# Side-chain edits in a minibinder against a DUF4259 domain-containing protein

A tryptophan set in an acid-rich helix distinguishes this site on a DUF4259 domain-containing protein. Nearby lie two tyrosines and the target's N-terminal loop. The binder is a helical protein of 80 residues. Every structure and effect described here is a prediction, and none rests on measurement.

Target sequence: MGTWGMGHFDSDTAADFTGSLDDAPPGKREALIEEALTSAARTGAEEYLDAYDGVVAVAAAALLAAQMPGGAPVDSVYGPDDPLPPLDPKLRELAVRALDRVVADESELLELWADVNQDEQWSAGVRSLRASLAGPGGQEAG

Starting binder: KKTREERREERRRIREEFLRNAEAEFAAFKKKYRGAPPSTIVSELAGYFMKGVSEEERKERHREGLIAGFAFLALLRASQ

Predicted starting complex, target first:
Amino acid sequence: MGTWGMGHFDSDTAADFTGSLDDAPPGKREALIEEALTSAARTGAEEYLDAYDGVVAVAAAALLAAQMPGGAPVDSVYGPDDPLPPLDPKLRELAVRALDRVVADESELLELWADVNQDEQWSAGVRSLRASLAGPGGQEAG
Amino acid sequence: KKTREERREERRRIREEFLRNAEAEFAAFKKKYRGAPPSTIVSELAGYFMKGVSEEERKERHREGLIAGFAFLALLRASQ
């Protein structure tokens, strides 16, 4: 149940985001991933991060993490069908900020999981994803 | 961009409307999703609410579908 049921691509919203990556020209796909991360990362603490933005930010971060050495591959039929080009490693810092925002207060996605008493399990999966992005050369090392 | 209070109020309205409709069909929904994992239920109902949505409404409709899916999951757990 846990990871596969709370997987980063386990929603129609995430699948629609990854489908939009497949529909976009390959040279535009990084910009779509950066945009998804930015929407979450730049939502201020006194603003409200809606659930759509939370879902696509987590999906975008997972795609970035899959490109890291030792990163978990995207093992979901709901991930993109086409391989992504190498993504700019500078996006890893943005992704860490986005994931921190998604599990912080004033996050609608966190509130939805809390409403069904599964926010701790879901948040643990997001924190594991964050840790993979903050690996060698990550935010604490830099 | 809408205020956080406006977004929370929208969520309450979406949840209330869905639960009102779901009570009329709750037995059928409960049978269809009996034994399904919570994440599957949320995903399936979010997709259900995407039917017939234009591209311009896609982001907001996805949010509405997520809200409805979690509301239905909460209803199922309360009925057990």
């Amino acid at each position: 149940m846990g990871t596969w049921g709370m997987g980063h691509f386990d929603s129609d919203t995430a699948a629609d985001f990854t489908g939009s990556l497949d529909d976009a020209p390959p040279g535009k796909r990084e910009a779509l991933i950066e945009e998804a991360l930015t929407s979450a990362a730049r939502t201020g603490a006194e603003e409200y991060l809606d659930a759509y933005d939370g879902v696509v930010a987590v999906a975008a971060a997972a795609l970035l993490a899959a490109q890291m050495p030792g990163g978990a591959p995207v093992d979901s039929v709901y991930g993109p069908d086409d391989p992504l080009p190498p993504l700019d490693p500078k996006l890893r810092e943005l992704a860490v900020r986005a994931l921190d925002r998604v599990v912080a207060d004033e996050s609608e996605l966190l509130e939805l999981w809390a409403d069904v008493n599964q926010d701790e399990q879901w948040s643990a999966g997001v924190r594991s994803l964050r840790a993979s992005l903050a690996g060698p050369g990550g935010q604490e090392a830099g | 961009k809408k205020t956080r209070e406006e977004r929370r109020e929208e969520r309450r309205r979406i949840r209330e409307e869905f639960l009102r409709n779901a009570e009329a069909e709750f037995a059928a929904f409960k049978k269809k999703y009996r034994g399904a994992p919570p994440s599957t239920i949320v995903s399936e109902l979010a997709g259900y609410f995407m039917k017939g949505v234009s591209e311009e409404e896609r982001k907001e409709r996805h949010r509405e579908g997520l809200i409805a899916g979690f509301a239905f999951l909460a209803l199922l757990r309360a009925s057990q």

Each mutant is made from, and compared with, the incumbent, the best design so far. All edits are in the binder.

## F70L

F70L is predicted to impair binding. In helix 4, the binder's Phe70 rests against the target's Leu112, Trp113 and Val116, whereas the mutant has no reliable pose. Leucine is also hydrophobic, but probably covers this patch less well than a broad aromatic ring. Phe70 stays.

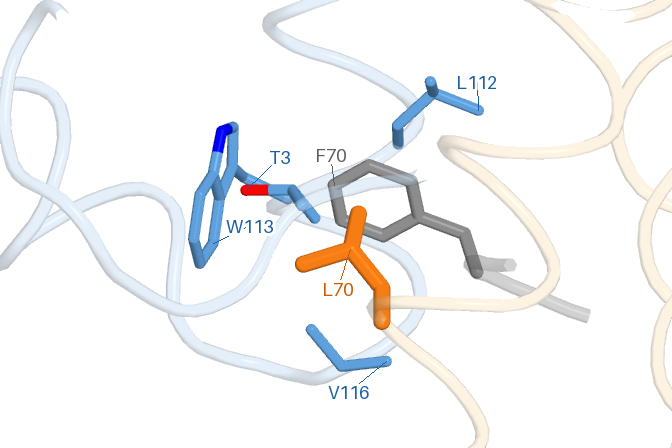
F70L near the target's Leu112, Trp113 and Val116, with the old side chain gray, the new one orange and target residues blue. Dashes in these pictures mark polar contacts in a single prediction; the text counts only contacts that most of the models share.

## M50Y

This edit is predicted to be beneficial. Met50, in the binder's helix 2, has no consistent partner, while tyrosine packs against the target's Met1, plausibly adding nonpolar contact. The binder's Phe70 also reaches the target's Leu109, although contacts with the target's Thr13 and Tyr52 are reduced. The mutant becomes the incumbent.

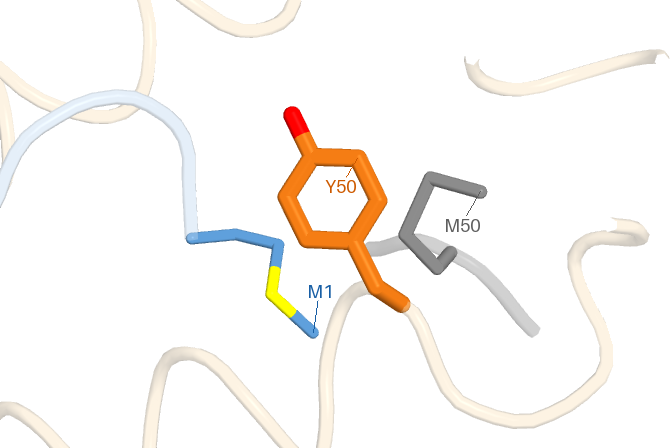
M50Y beside the target's Met1, with the old binder laid onto the new pose.

## L66E

L66E is predicted to be strongly deleterious and is discarded. The binder's Leu66, in helix 4, lies against the target's Thr13 and Ala51, and glutamate leaves no credible pose. The likely cost is pressing a carboxylate against a largely nonpolar spot on an already acidic surface.

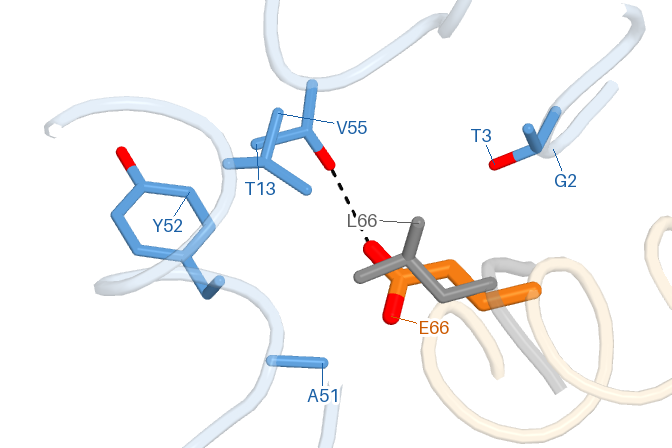
L66E among the target's Thr13, Ala51, Tyr52 and Val55.

## R11I/R63K/L66I/L73I

Together these edits are predicted to impair binding severely. The incumbent's Arg11, in helix 1, hydrogen-bonds to the target's Tyr48 and forms salt bridges with Glu108, Glu111 and Asp115. Its Arg63 also pairs with Glu108, and its Leu73 touches the target's Trp113. No dependable pose remains. Losing Arg11's charge is a plausible cause, but the helix 4 edits may contribute. None is kept.

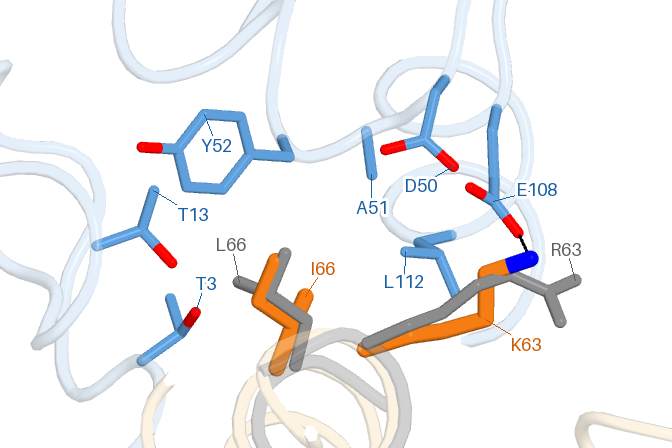
L66I and R63K near the target's Thr13, Asp50, Ala51 and Glu108.

## R4D/R8Y/F70V/L73H

This mutant is predicted to be highly deleterious, and the incumbent stands. In helix 1, the binder's Arg4 and Arg8 both pair with the target's Glu106, and Arg8 also with Glu111. The edits reverse one charge, remove the other and alter both side chains that meet the target's Trp113. Without a trustworthy pose, electrostatic and packing losses cannot be separated.

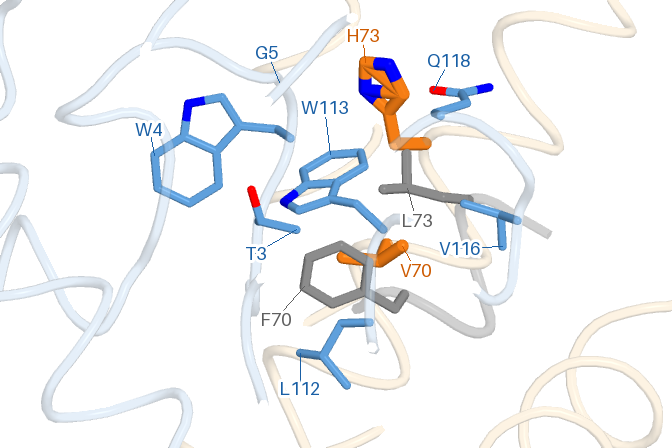
F70V and L73H near the target's Leu112, Trp113 and Val116.

## R4A/R11A/A46G/R77P

The combination is predicted to impair binding. The binder's Ala4 still touches the target's Tyr48 but cannot pair with Glu106. Ala11 loses the arginine's polar contacts, and Gly46, in helix 2, only grazes the target's Met1. Pro77 gives up a hydrogen bond to the backbone of the target's Val116 and may distort helix 4. The losses at 11 and 77 are the likelier culprits, and the set is dropped.

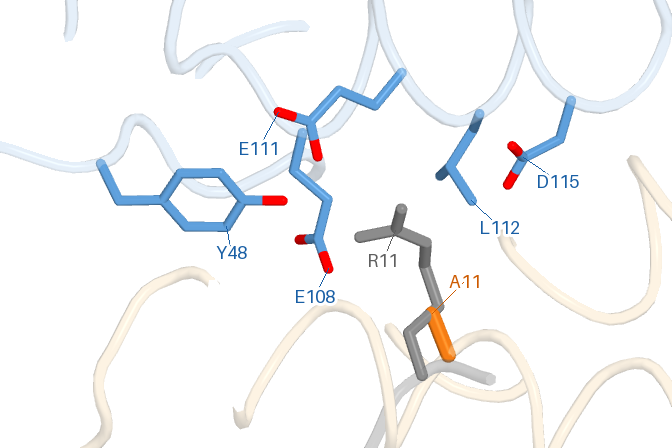
R11A facing the target's Tyr48, Glu108, Glu111 and Asp115.

## R11K/L66M

This pair is predicted to be strongly deleterious and is not retained. Both edits are conservative, yet the pose becomes uncertain. Lysine keeps the charge at binder position 11 but lacks the forked guanidinium group that can engage several target groups at once. Methionine may also fit poorly against the target's Thr13 and Ala51.

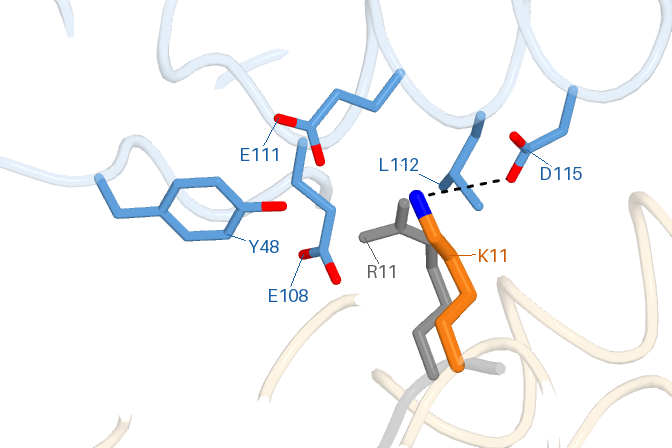
R11K near the target's Tyr48, Glu108, Glu111 and Asp115.

## R4A/R7Y

These helix 1 edits are predicted to improve binding, and both are carried forward. The binder loses its salt bridges from Arg4 to the target's Glu106 and from Arg7 to Asp50. Ala4 and Tyr7 still pack against the target's Tyr48, and Tyr7 also lies against Asp50. Further off, the binder's His62 gains hydrogen bonds to the target's Thr13 and Asp16. Packing around Tyr48 may matter more than these two charge pairs.

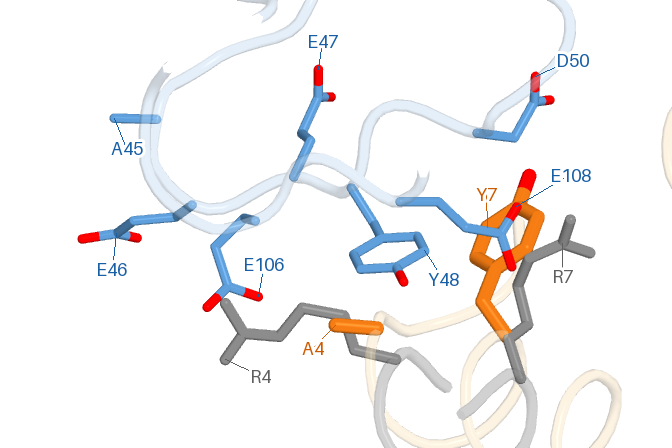
R4A and R7Y near the target's Tyr48, Asp50 and Glu106.

## R11L/S39K/E55Q/R58L

The four edits are predicted to impair binding greatly. The binder's Leu11 packs against the target's Glu108 and Leu112 but makes none of arginine's polar contacts. Lys39, in helix 2, contacts the target's Tyr78 and Asp81, whereas serine touched Trp4. In helix 3, Gln55 removes a like charge near the target's Asp16, and Leu58 loses a marginal contact with Asp12. Any gains apparently fail to offset the losses, so the incumbent remains.

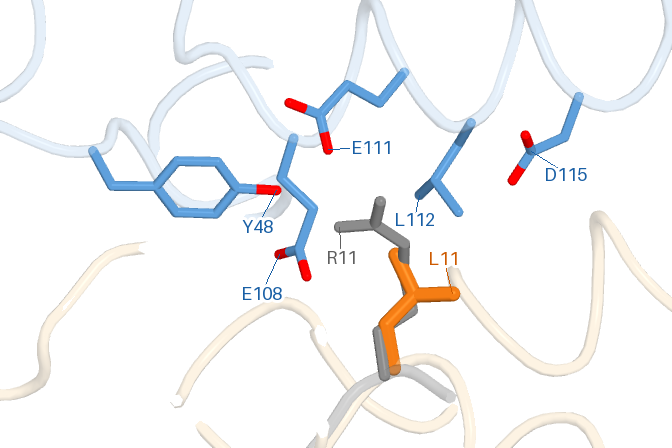
R11L opposite the target's Tyr48, Glu108, Glu111 and Leu112.

## A46G/A68K

This mutant is predicted to be beneficial and replaces the incumbent. The binder's Gly46 merely brushes the target's Met1, against which alanine packed, and position 68, in helix 4, has no stable partner before or after. These contacts do not explain the gain. Elsewhere, the binder's Lys59 and Arg63 pick up packing with the target's Tyr52 and Glu108, respectively.

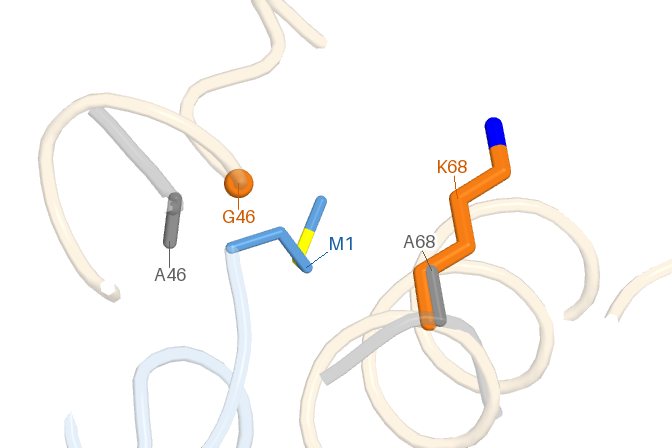
A46G and A68K with the target's Met1.

## Y7M/N21D/H62P/F72L

This set is predicted to improve binding and is adopted. The binder's Met7 keeps contact with the target's Tyr48 but not Asp50. Pro62, early in helix 4, retains packing against the target's Tyr52 while giving up histidine's hydrogen bonds to Thr13 and Asp16. Positions 21 and 72 make no lasting target contact, and Leu73 gains packing against the target's Trp113. Proline can suit a helix's first turn, but the source of the benefit is unclear.

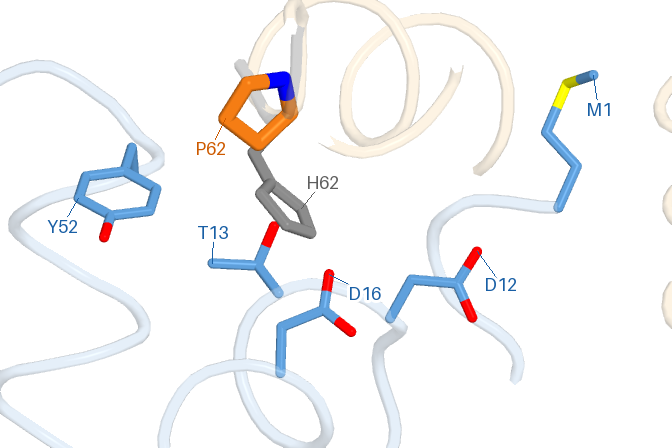
H62P near the target's Thr13, Asp16 and Tyr52.

## R11S/F49Y/F70L/L73Y

These edits are predicted to be severely deleterious and are rejected. The binder's Ser11 hydrogen-bonds to the target's Glu108 but forms no salt bridge. Leu70 loses the target's Leu109, and Tyr49, in helix 2, loses a faint contact with Met1. Tyr73 extends to the target's Trp4 and Gly5, but the binder's Arg77 lets go of Val116. F70L is already unfavorable alone, and R11S probably adds to the cost.

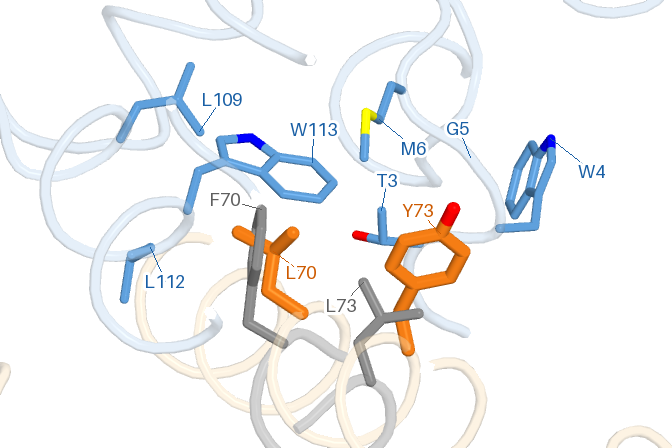
F70L and L73Y near the target's Trp4, Leu109, Leu112 and Trp113.

## K51A/L66V/A74K/R77A

The mutant is predicted to impair binding, leaving the incumbent in place. Binder position 51, in helix 2, makes no steady contact either way. Val66 keeps the target's Thr13 and Ala51 and exchanges Val55 for Tyr52. Lys74, in helix 4, gains a salt bridge to the target's Asp115, but Ala77 abandons Val116 and Gln118. The binder's Arg11 also loses the target's Tyr48, Glu111 and Leu112. Weaker anchoring by both arginine positions may outweigh the new charge pair.

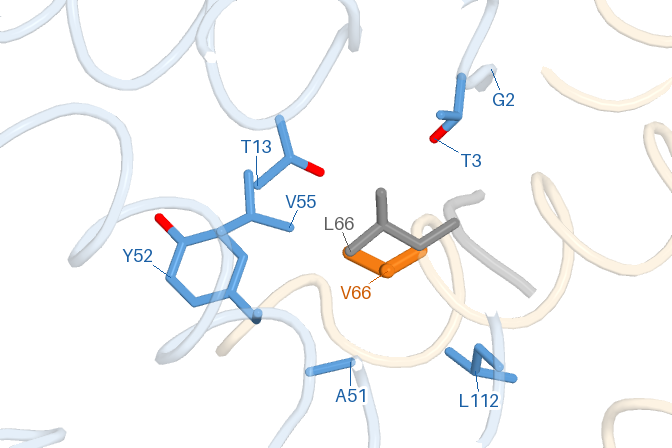
L66V near the target's Thr13, Ala51, Tyr52 and Val55.

## M7Y/P62A/G65D/R77L

This combination is predicted to be strongly deleterious and is set aside. The binder's Tyr7 regains the target's Asp50, and Ala62 still meets Tyr52. Asp65, in helix 4, skims the target's Met1 and brings negative charge toward an acidic protein. Leu77 touches the target's Val116 but cannot hydrogen-bond through its side chain. The edits at 65 and 77 are reasonable suspects, though neither is isolated.

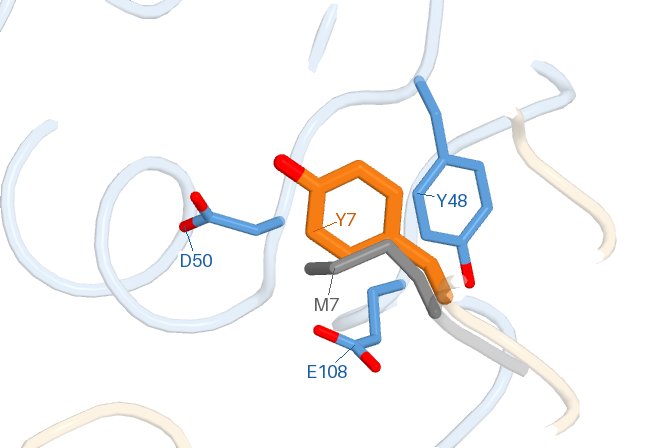
M7Y beside the target's Tyr48 and Asp50.

## R11P/Y50F

The two edits are predicted to impair binding sharply, and neither is kept. The binder's Pro11 hardly reaches the target's Glu108 and probably disturbs helix 1. Phe50 has only slight contact with the target's Met1. A new salt bridge from the binder's Arg15 to the target's Asp115 does not appear to compensate.

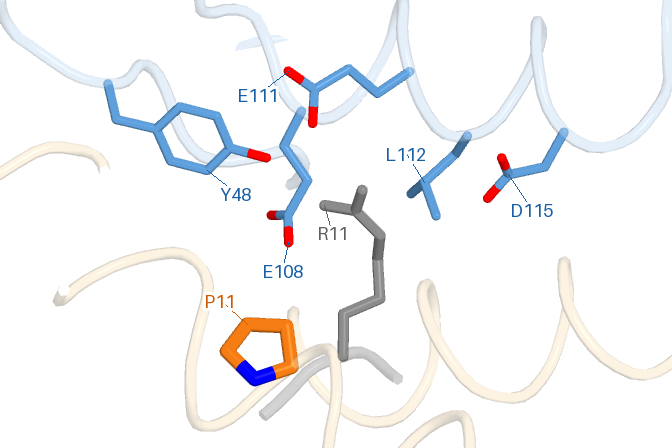
R11P facing the target's Tyr48, Glu108 and Glu111.

## V53T/L66V/L73K

This mutant is predicted to be beneficial and becomes the incumbent. The binder's Val66 preserves leucine's contacts with the target's Thr13, Ala51 and Val55, while Thr53, in a loop, lightly touches Met1. Lys73 still lies against the target's Trp113, and adds packing and a hydrogen bond to the backbone at Thr3. The binder's Gly46 now forms a backbone hydrogen bond with the target's Met1, and Tyr50 reaches Asp12 and hydrogen-bonds to Asp16. A closer hold on the target's N-terminal region may explain the gain, although no single edit can be credited.

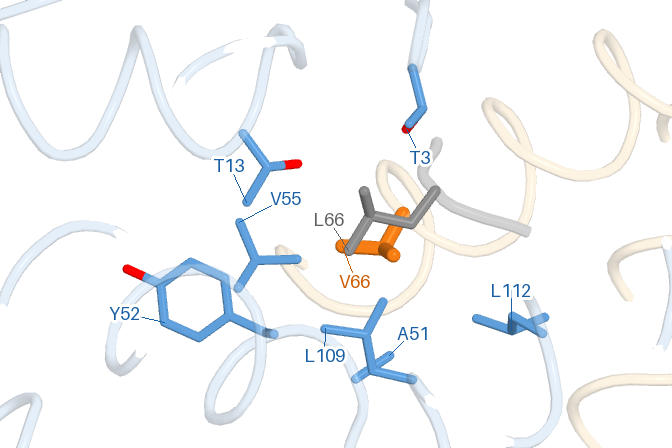
L66V against the target's Thr13, Ala51 and Val55.

## The resulting design

The best design carries R4A/R7M/N21D/A46G/M50Y/V53T/H62P/L66V/A68K/F72L/L73K. It is predicted to bind far better than the starting binder, with a confidently modelled interface.

Final binder: KKTAEEMREERRRIREEFLRDAEAEFAAFKKKYRGAPPSTIVSELGGYFYKGTSEEERKERPREGVIKGFALKALLRASQ

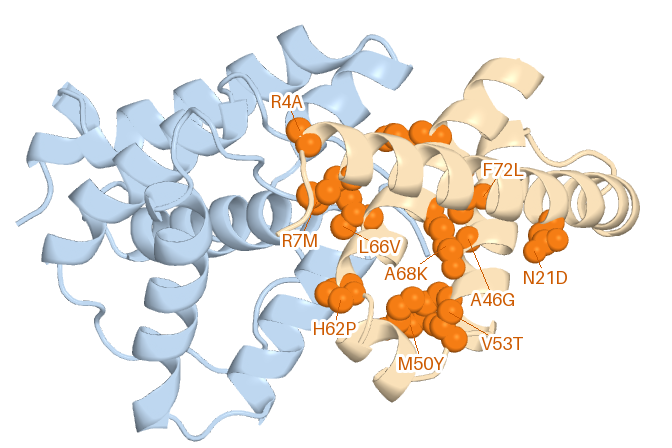
The final complex, with the target pale blue, the binder pale orange and side chains that differ from the start as orange spheres.

## What the target wants from a binder

The predictions favor a nonpolar center on helix 4. Phenylalanine at binder position 70 covers the target's Leu109, Leu112, Trp113 and Val116, while leucine or valine at 66 fits against Thr13, Ala51 and Val55. Single edits argue against leucine at 70 and glutamate at 66.

Around this center, the predictions favor long basic side chains. The binder's Arg11 links the target's Tyr48, Glu108 and Glu111, and Arg77 holds the backbone of Val116. Every mutant replacing either fares worse, though always with other edits present. The binder's Arg8, Arg58 and Arg63 supply further salt bridges, and Lys73 combines packing against the target's Trp113 with a hydrogen bond to the Thr3 backbone.

Tyrosine at binder position 50, against the target's Met1, is the one gain traced to a single edit. Positions 4 and 7 can meet the target's Tyr48 without charge, and 62 can meet Tyr52 without hydrogen bonds. The predictions disfavor shrinking the central ring, adding acids to the contact face, and giving up Arg11 or Arg77 for new contacts elsewhere.